The starting design was a nanobody of 121 residues directed against glutaredoxin, and the modelling could not place it on that target with any confidence.

The target had the sequence: MSIRRSTSLQCENHSPDFEQETPSATKERIDALVKGNPVLLFMKGNKLFPQCGFSNTAVQILTTYNIDFETVDVLSDEAIRQGVKDYSQWPTIPQLYVAGEFVGGCDIMIEEYQNGNLAETIEKAKADMM

The starting nanobody read: QLQLVETGGGLVKPGGSLRLSCVVSGFNISKYIMAWVRQAPGKELEWVSSIVIVLGTTYYEDSVKGRFTISTDNAKNTLYLQMSSLKPEDTAVYYCAREQEGDDGEEYAHWGQGTQVTVSS

A model of the two together, with the target as the first chain:
Amino acid sequence: MSIRRSTSLQCENHSPDFEQETPSATKERIDALVKGNPVLLFMKGNKLFPQCGFSNTAVQILTTYNIDFETVDVLSDEAIRQGVKDYSQWPTIPQLYVAGEFVGGCDIMIEEYQNGNLAETIEKAKADMM
Amino acid sequence: QLQLVETGGGLVKPGGSLRLSCVVSGFNISKYIMAWVRQAPGKELEWVSSIVIVLGTTYYEDSVKGRFTISTDNAKNTLYLQMSSLKPEDTAVYYCAREQEGDDGEEYAHWGQGTQVTVSS
């Protein structure tokens, strides 16, 4: 059994507009974000106010490395929220990308933090930026 | 075989204290985010507290901050909830659970039978 915020109370109450984004346009935006940011975290909320425990855990792990990382709040962009799951073939948020490559969600980040591999991955990405 | 066993509940007066324990077998709690959740009579399950054991960081629902403390004994594979300044609104069955990522928030994949906490005059 899960404890969640109800999504059934979310109402899309605006008419279809002529600028409605297509799935392929969403994929291009995600690809640009992923390739344009050496360390990128798709999450619920932002660094200061994570909106779920898994997103908060991901932020806390990344913060231990004393690095700049970019975040994308999927709660403010439903197209990206759905599109990033297709982009990575991973069904959940958060999602970490390093040097344009998908690393994993929170459970994988915990494992890679514990074994030291995530530190190595991030250091390689930082060195390549310079 | 996964098993989580909660103990330590009981009847306590307002302002009192209890310590809940959750002994886990079948998996190593230090690899996961562990949580306490509760269900008051006639209400939905409510998240209470979580701990990211590898980081040593803890999180609390607003109404319990400053009153409840989540902790672990990793050698005993045991999760604790120290409750103080208990209020009648804390009356519930308390469960320990392993958190799991879900599409719409936290999900709880495994939990025990729960332990009853009753706060009454």
């Amino acid at each position: 059994m899960s404890i969640r915020r109800s999504t059934s109370l979310q109402c899309e109450n605006h008419s279809p507009d002529f600028e409605q984004e297509t799935p392929s346009a969403t994929k291009e935006r995600i690809d640009a974000l992923v390739k344009g940011n050496p360390v990128l975290l798709f999450m619920k909320g932002n660094k200061l106010f994570p909106q779920c425990g898994f997103s908060n855990t991901a932020v806390q792990i990344l913060t231990t490395y004393n690095i700049d990382f970019e975040t994308v709040d999927v709660l403010s962009d439903e197209a990206i929220r759905q599109g990033v799951k297709d982009y990575s073939q991973w069904p959940t948020i958060p999602q970490l990308y390093v040097a344009g490559e998908f690393v994993g969600g929170c459970d994988i980040m915990i494992e890679e933090y514990q074994n030291g591999n995530l530190a190595e991955t991030i250091e390689k990405a930082k060195a390549d930026m310079m | 075989q996964l098993q989580l066993v909660e103990t330590g509940g009981g009847l306590v007066k307002p302002g009192g204290s209890l310590r809940l324990s959750c002994v886990v077998s079948g998996f190593n709690i230090s690899k996961y985010i562990m949580a306490w959740v509760r269900q008051a009579p006639g209400k939905e399950l409510e998240w209470v507290s979580s701990i990211v054991i590898v980081l040593g960081t803890t999180y609390y629902e607003d109404s319990v901050k400053g009153r409840f403390t989540i902790s672990t004994d990793n050698a005993k594979n045991t999760l604790y909830l120290q409750m103080s300044s208990l209020k009648p609104e804390d009356t519930a069955v308390y469960y320990c659970a392993r958190e799991q990522e879900g599409d719409d928030g936290e999900e709880y994949a495994h939990w025990g039978q729960g332990t009853q906490v009753t706060v009454s005059s």

Residues were numbered sequentially along each chain, not by an antibody scheme. Every gain, loss or lack of change described here, like every structure, was estimated by computation and not measured.

Trial 1 put three hydrophobic residues into the binder's CDR3 through E101->I, G102->F and D104->W. The original residues had no contacts that could be assigned. The predicted effect was negative, and the starting sequence remained the working design. The variant also lacked a reliable placement, leaving no structural explanation.

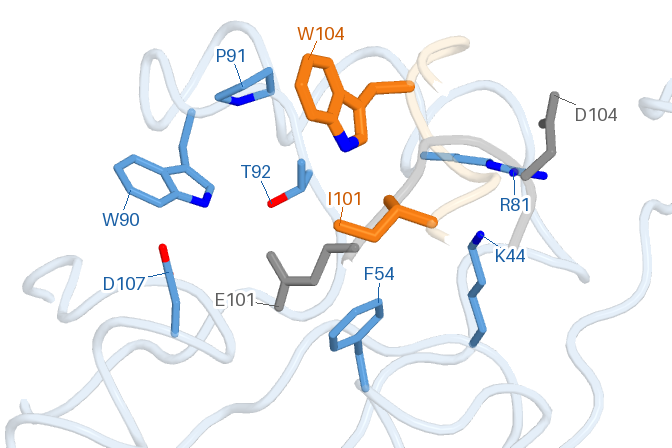
E101->I and D104->W, with old side chains in gray, new ones in orange and target residues, including K44, F54, R81 and D107, in blue. Each close-up shows one of several predicted models, with close polar atoms joined by dashes; only those that persist from model to model count as bonds in the text.

Trial 2 combined K31->R in CDR1 with L55->I and Y59->H in CDR2, fairly conservative exchanges of residues whose partners were unknown. Together they had a negative predicted effect and were dropped. The binder's position stayed uncertain, so no contact could be blamed.

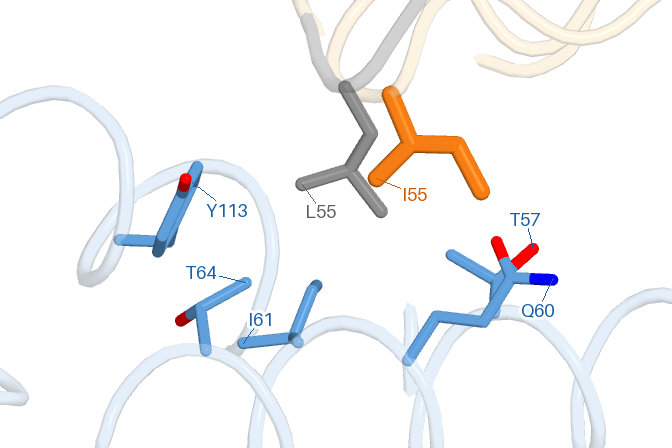
L55->I beside target residues T57, Q60, I61, T64 and Y113.

Trial 3 enlarged a CDR2 side chain with V54->F and removed two CDR3 charges with E101->L and D104->Q, again with no known contacts to start from. The effect was predicted to be negative. No dependable pose emerged to show why, and the mutations were set aside.

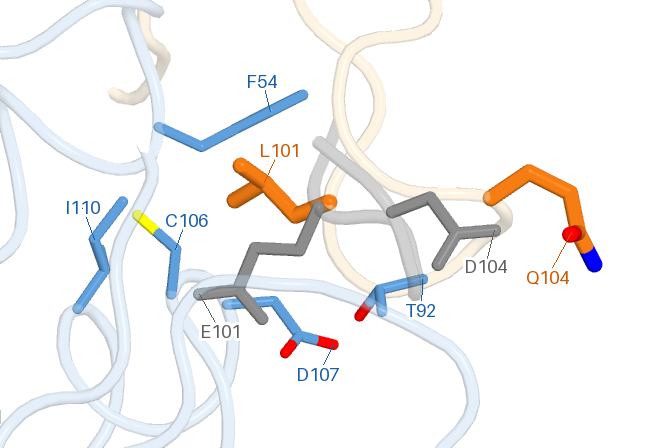
E101->L and D104->Q near target F54, T92, C106 and D107, with the old binder laid onto the new pose.

Trial 4 trimmed two CDR3 side chains of undefined role, through Q100->A and D103->G. The computed effect was negative, and the complex remained too uncertain to interpret. The starting sequence was kept.

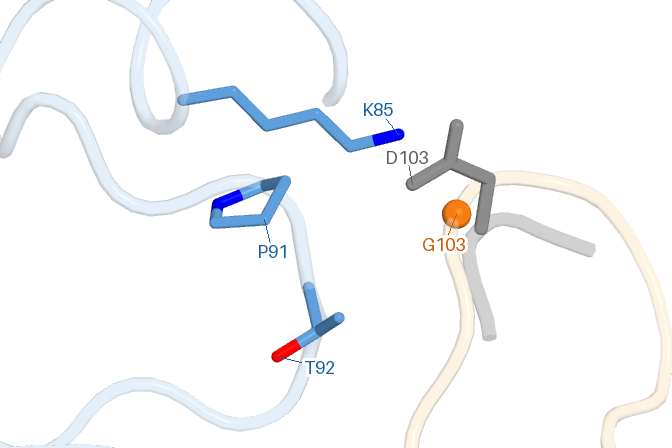
D103->G with target residues K85, P91 and T92.

Trial 5 made Q100->E and Y108->T in the still unplaced CDR3, adding an acid and exchanging an aromatic ring for a small polar group. The predicted effect was positive, and this variant became the working design. The binder now had a defined pose, although its E100 only grazed target F54 and its T108 made no lasting contact. Direct contacts therefore did not explain the gain. Removing the bulky tyrosine may have let the loop settle, but the two mutations were not separated here.

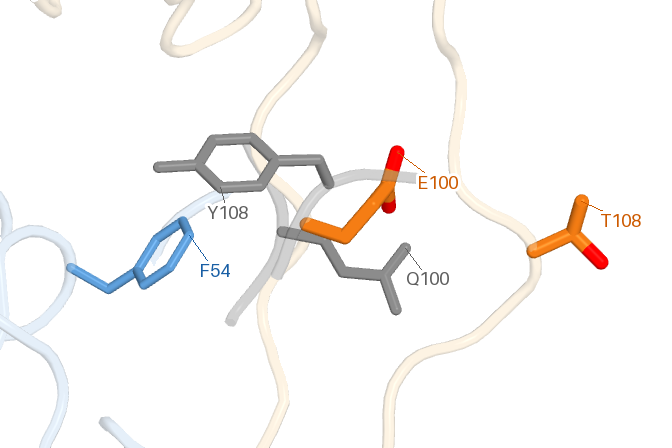
Y108->T and Q100->E with target F54, the old binder laid onto the new pose.

Trial 6 introduced K31->L in CDR1 and E101->S and D103->Y in CDR3. Binder K31 had formed a salt bridge with target E111, and binder D103 had paired with the target's basic K44, R81 and K85. Binder E101 had rested against target F54, T92 and C106 and hydrogen bonded to the backbone of C106 and D107, close to the like charge of D107.

The predicted effect was strongly positive, and all three mutations were carried forward. In a shifted pose, L31 lay against target Q114, S101 against F54 and Y103 against P91. Binder W47 and E99 gained contact with target S8, the latter with a hydrogen bond, while binder Y59 lost its bond to target Q60. Aromatic rings often sit well on proline, and leucine offers a nonpolar surface to the stem of glutamine, so either could have helped, though no single mutation could take the credit.

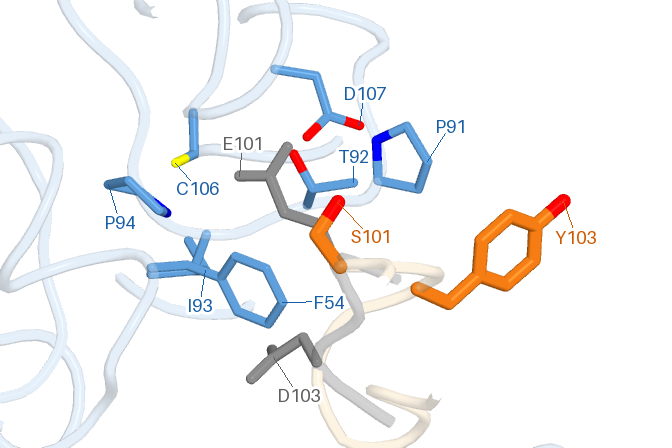
E101->S and D103->Y among target residues including F54, P91, T92, C106 and D107.

Trial 7 tested Y103->D and E107->S. Binder Y103 had leaned on target P91. Binder E107 had touched target C11 and F54, hydrogen bonded to N13, formed a salt bridge with K44 and made a backbone-to-backbone bond with S6. The pair had a strongly negative predicted effect and was rejected. The binder lost its defined pose, plausibly because serine lacks the reach and charge of glutamate, although loss of the tyrosine ring could also have contributed.

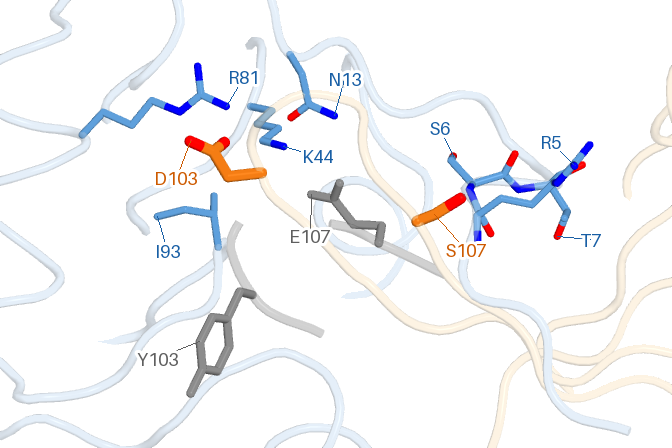
Y103->D and E107->S near target S6, N13, K44 and R81, with the variant laid onto the earlier pose.

Trial 8 made the lone reversion T108->Y. In the working design, the threonine lay against target R4 and hydrogen bonded to the backbone of R5. A large negative effect was predicted, and threonine stayed. No reliable pose remained, which suggested that tyrosine was too bulky to lie along the target's N-terminal segment. Since binder E100 was still present, it was evidently not enough to hold the pose.

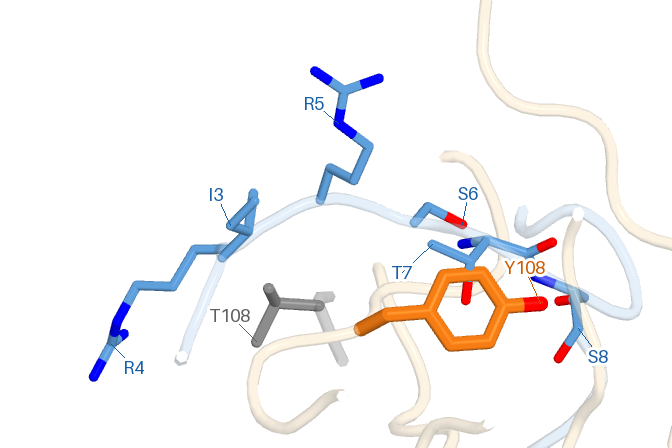
T108->Y beside target residues I3 to S8, with the variant laid onto the earlier pose.

Trial 9 paired S101->E with G105->R in the binder's CDR3. The serine had contacted target F54, and the glycine had brushed target N13, K44 and R81. The predicted effect was sharply negative, leaving the working design as it was. The variant could not be placed with confidence. An arginine beside two basic target residues was a possible cause, but this trial could not distinguish the mutations.

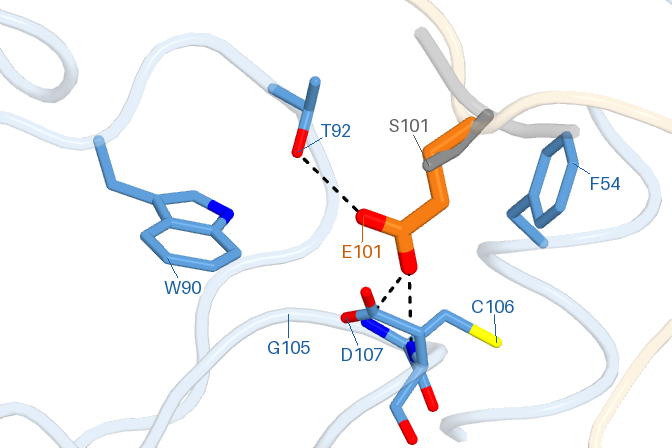
S101->E with target residues including F54, W90, T92, C106 and D107.

Trial 10 brought together L31->K, S101->E and E106->D. Binder L31 had met target Q114 and binder S101 target F54, whereas binder E106 had no stable partner. For this set the computed effect was strongly negative, and it was discarded. The pose became uncertain. Lost leucine packing or an altered CDR3 shape might have been responsible, but the contacts did not settle the matter.

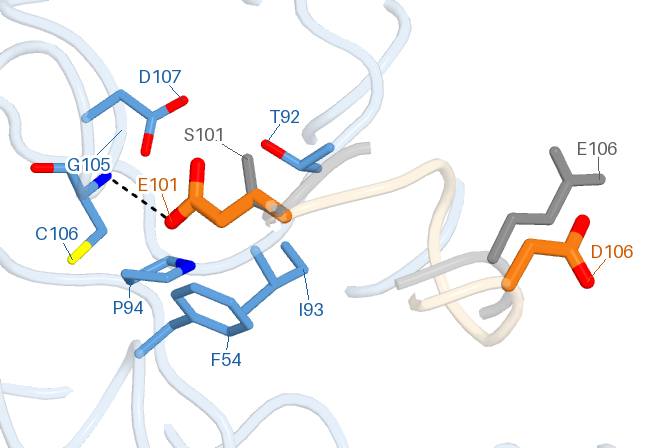
S101->E and E106->D near target F54, T92, I93, C106 and D107.

Trial 11 combined L31->K and G105->R, replacing the leucine against target Q114 and the glycine that skimmed target N13, K44 and R81. The prediction was of a large negative effect, so neither was kept. The binder again had no trustworthy placement. Both mutations added long, positively charged side chains, and the loss arose with binder position 101 untouched.

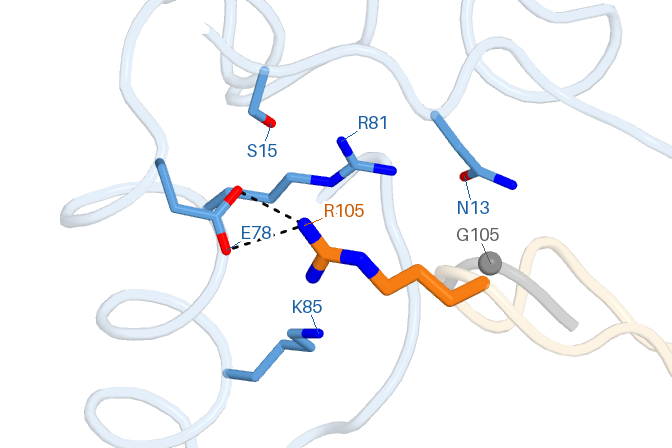
G105->R with target residues N13, S15, E78, R81 and K85.

Trial 12 applied G105->R alone, at the binder glycine in light contact with target N13, K44 and R81. Its predicted effect was strongly negative, and glycine was retained. This one mutation abolished the defined pose and so could have sufficed for the losses in trials 9 and 11. Repulsion from target K44 and R81, crowding, or a need for glycine's backbone flexibility were all plausible reasons.

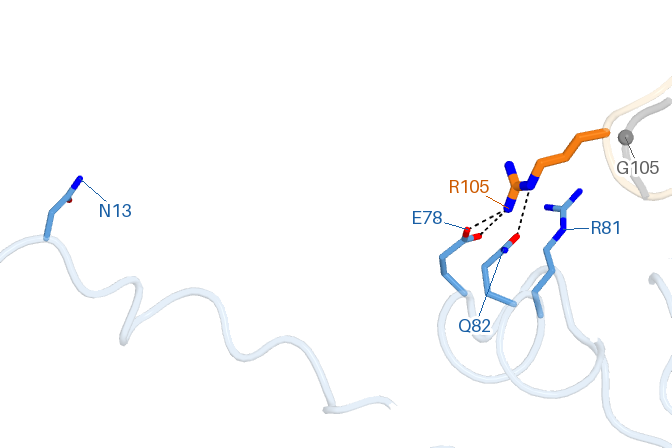
G105->R beside target N13, E78, R81 and Q82.

Trial 13 applied S101->E alone, at the binder serine resting on target F54. The effect was predicted to be positive, and the variant became the working design. Glutamate recovered its packing with target F54, T92 and C106 and its hydrogen bonds to the backbone of C106 and D107, while binder E99 lost its bond to target S8. Target C106 and D107 began a helix, where exposed backbone amides commonly welcome a carboxylate, and this probably outweighed the nearby charge of D107. In hindsight, trial 6 may have gained despite its serine, and S101->E was an unlikely cause of the losses in trials 9 and 10.

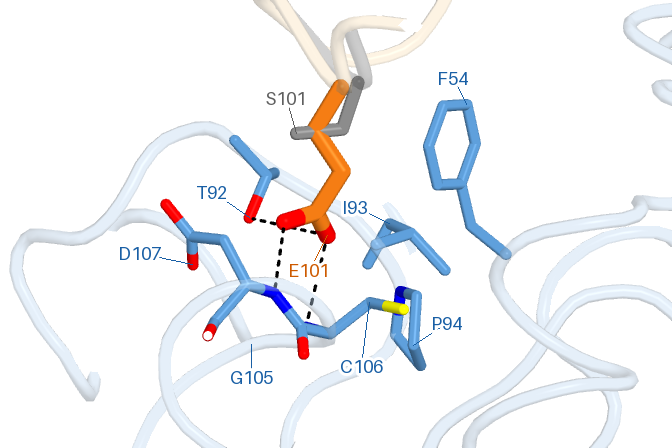
S101->E among target residues including F54, T92, P94, C106 and D107.

Trial 14 made S30->F in CDR1, where the serine had hydrogen bonded to target Q114. A strongly negative predicted effect followed, and serine was kept. The phenylalanine lay against Q114 without that bond, and the pose moved. Binder E99 lost contact with target L9, and binder E107 lost both its packing with target C11 and its bond to N13. The large ring seemed to displace the binder enough to loosen CDR3.

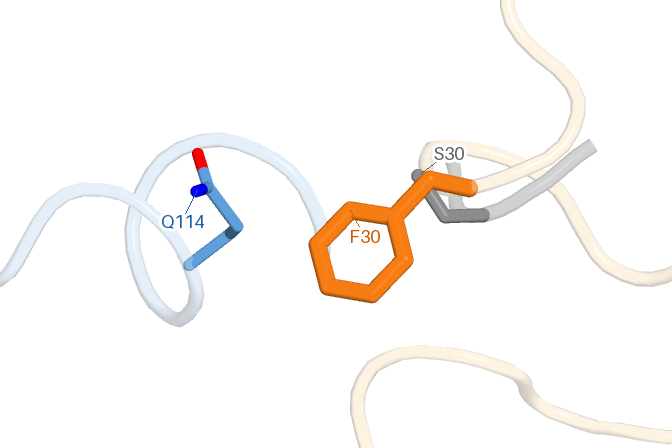
S30->F next to target Q114.

Trial 15 tested L31->K by itself, replacing the leucine that sat against target Q114. The predicted effect was negative, so leucine remained. The lysine made only glancing contact with target I110 and Q114 and did not regain its earlier salt bridge with E111. In this pose, nonpolar packing apparently served better than an unpaired charge.

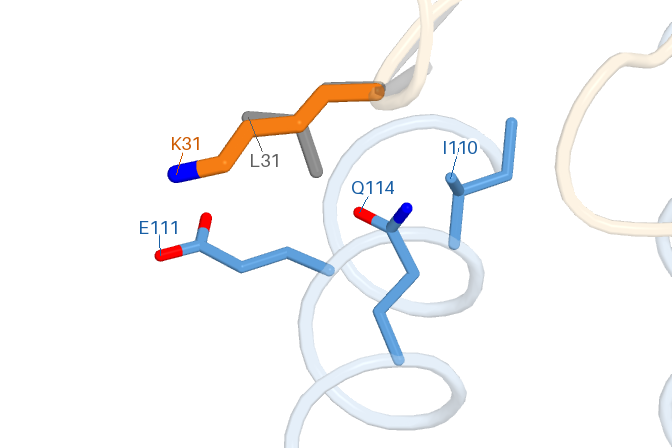
L31->K with target residues I110, E111 and Q114.

The best design overall was that of trial 13, which differed from the start by K31->L, Q100->E, D103->Y and Y108->T. Their combined predicted effect was strongly positive, and the interface was modelled with confidence.

Its sequence was: QLQLVETGGGLVKPGGSLRLSCVVSGFNISLYIMAWVRQAPGKELEWVSSIVIVLGTTYYEDSVKGRFTISTDNAKNTLYLQMSSLKPEDTAVYYCAREEEGYDGEETAHWGQGTQVTVSS

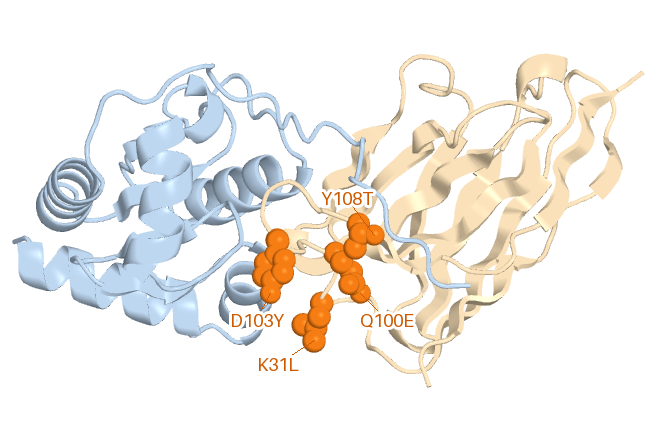
The whole final complex, with the target in pale blue, the binder in pale orange and the side chains that differ from the start as orange spheres.

Against this target, the predictions favored a CDR3 with well-placed acids. Binder E101 met the target backbone at C106 and D107, and binder E107 engaged target N13 and K44. Binder D104 bridged to target K44, R81 and K85, the cluster that binder D103 had held earlier. Of these positions, only 101 was tested alone. The predictions also favored a small threonine at binder position 108, glycine at 105, a small hydrogen-bonding serine at 30 and a nonpolar leucine at 31, the last two facing target Q114.

Binder Y103 on target P91 belonged to the best model, though its contribution was never isolated. The same held for the hydrophobic binder residues I33, V52, V54 and L55 on the target's helices, and for the framework's W47 and W111 on its N-terminal segment. The changes to avoid, by these predictions, were bulky aromatics at binder positions 30 and 108, arginine at 105 beside the target's basic cluster and, less severely, lysine at 31.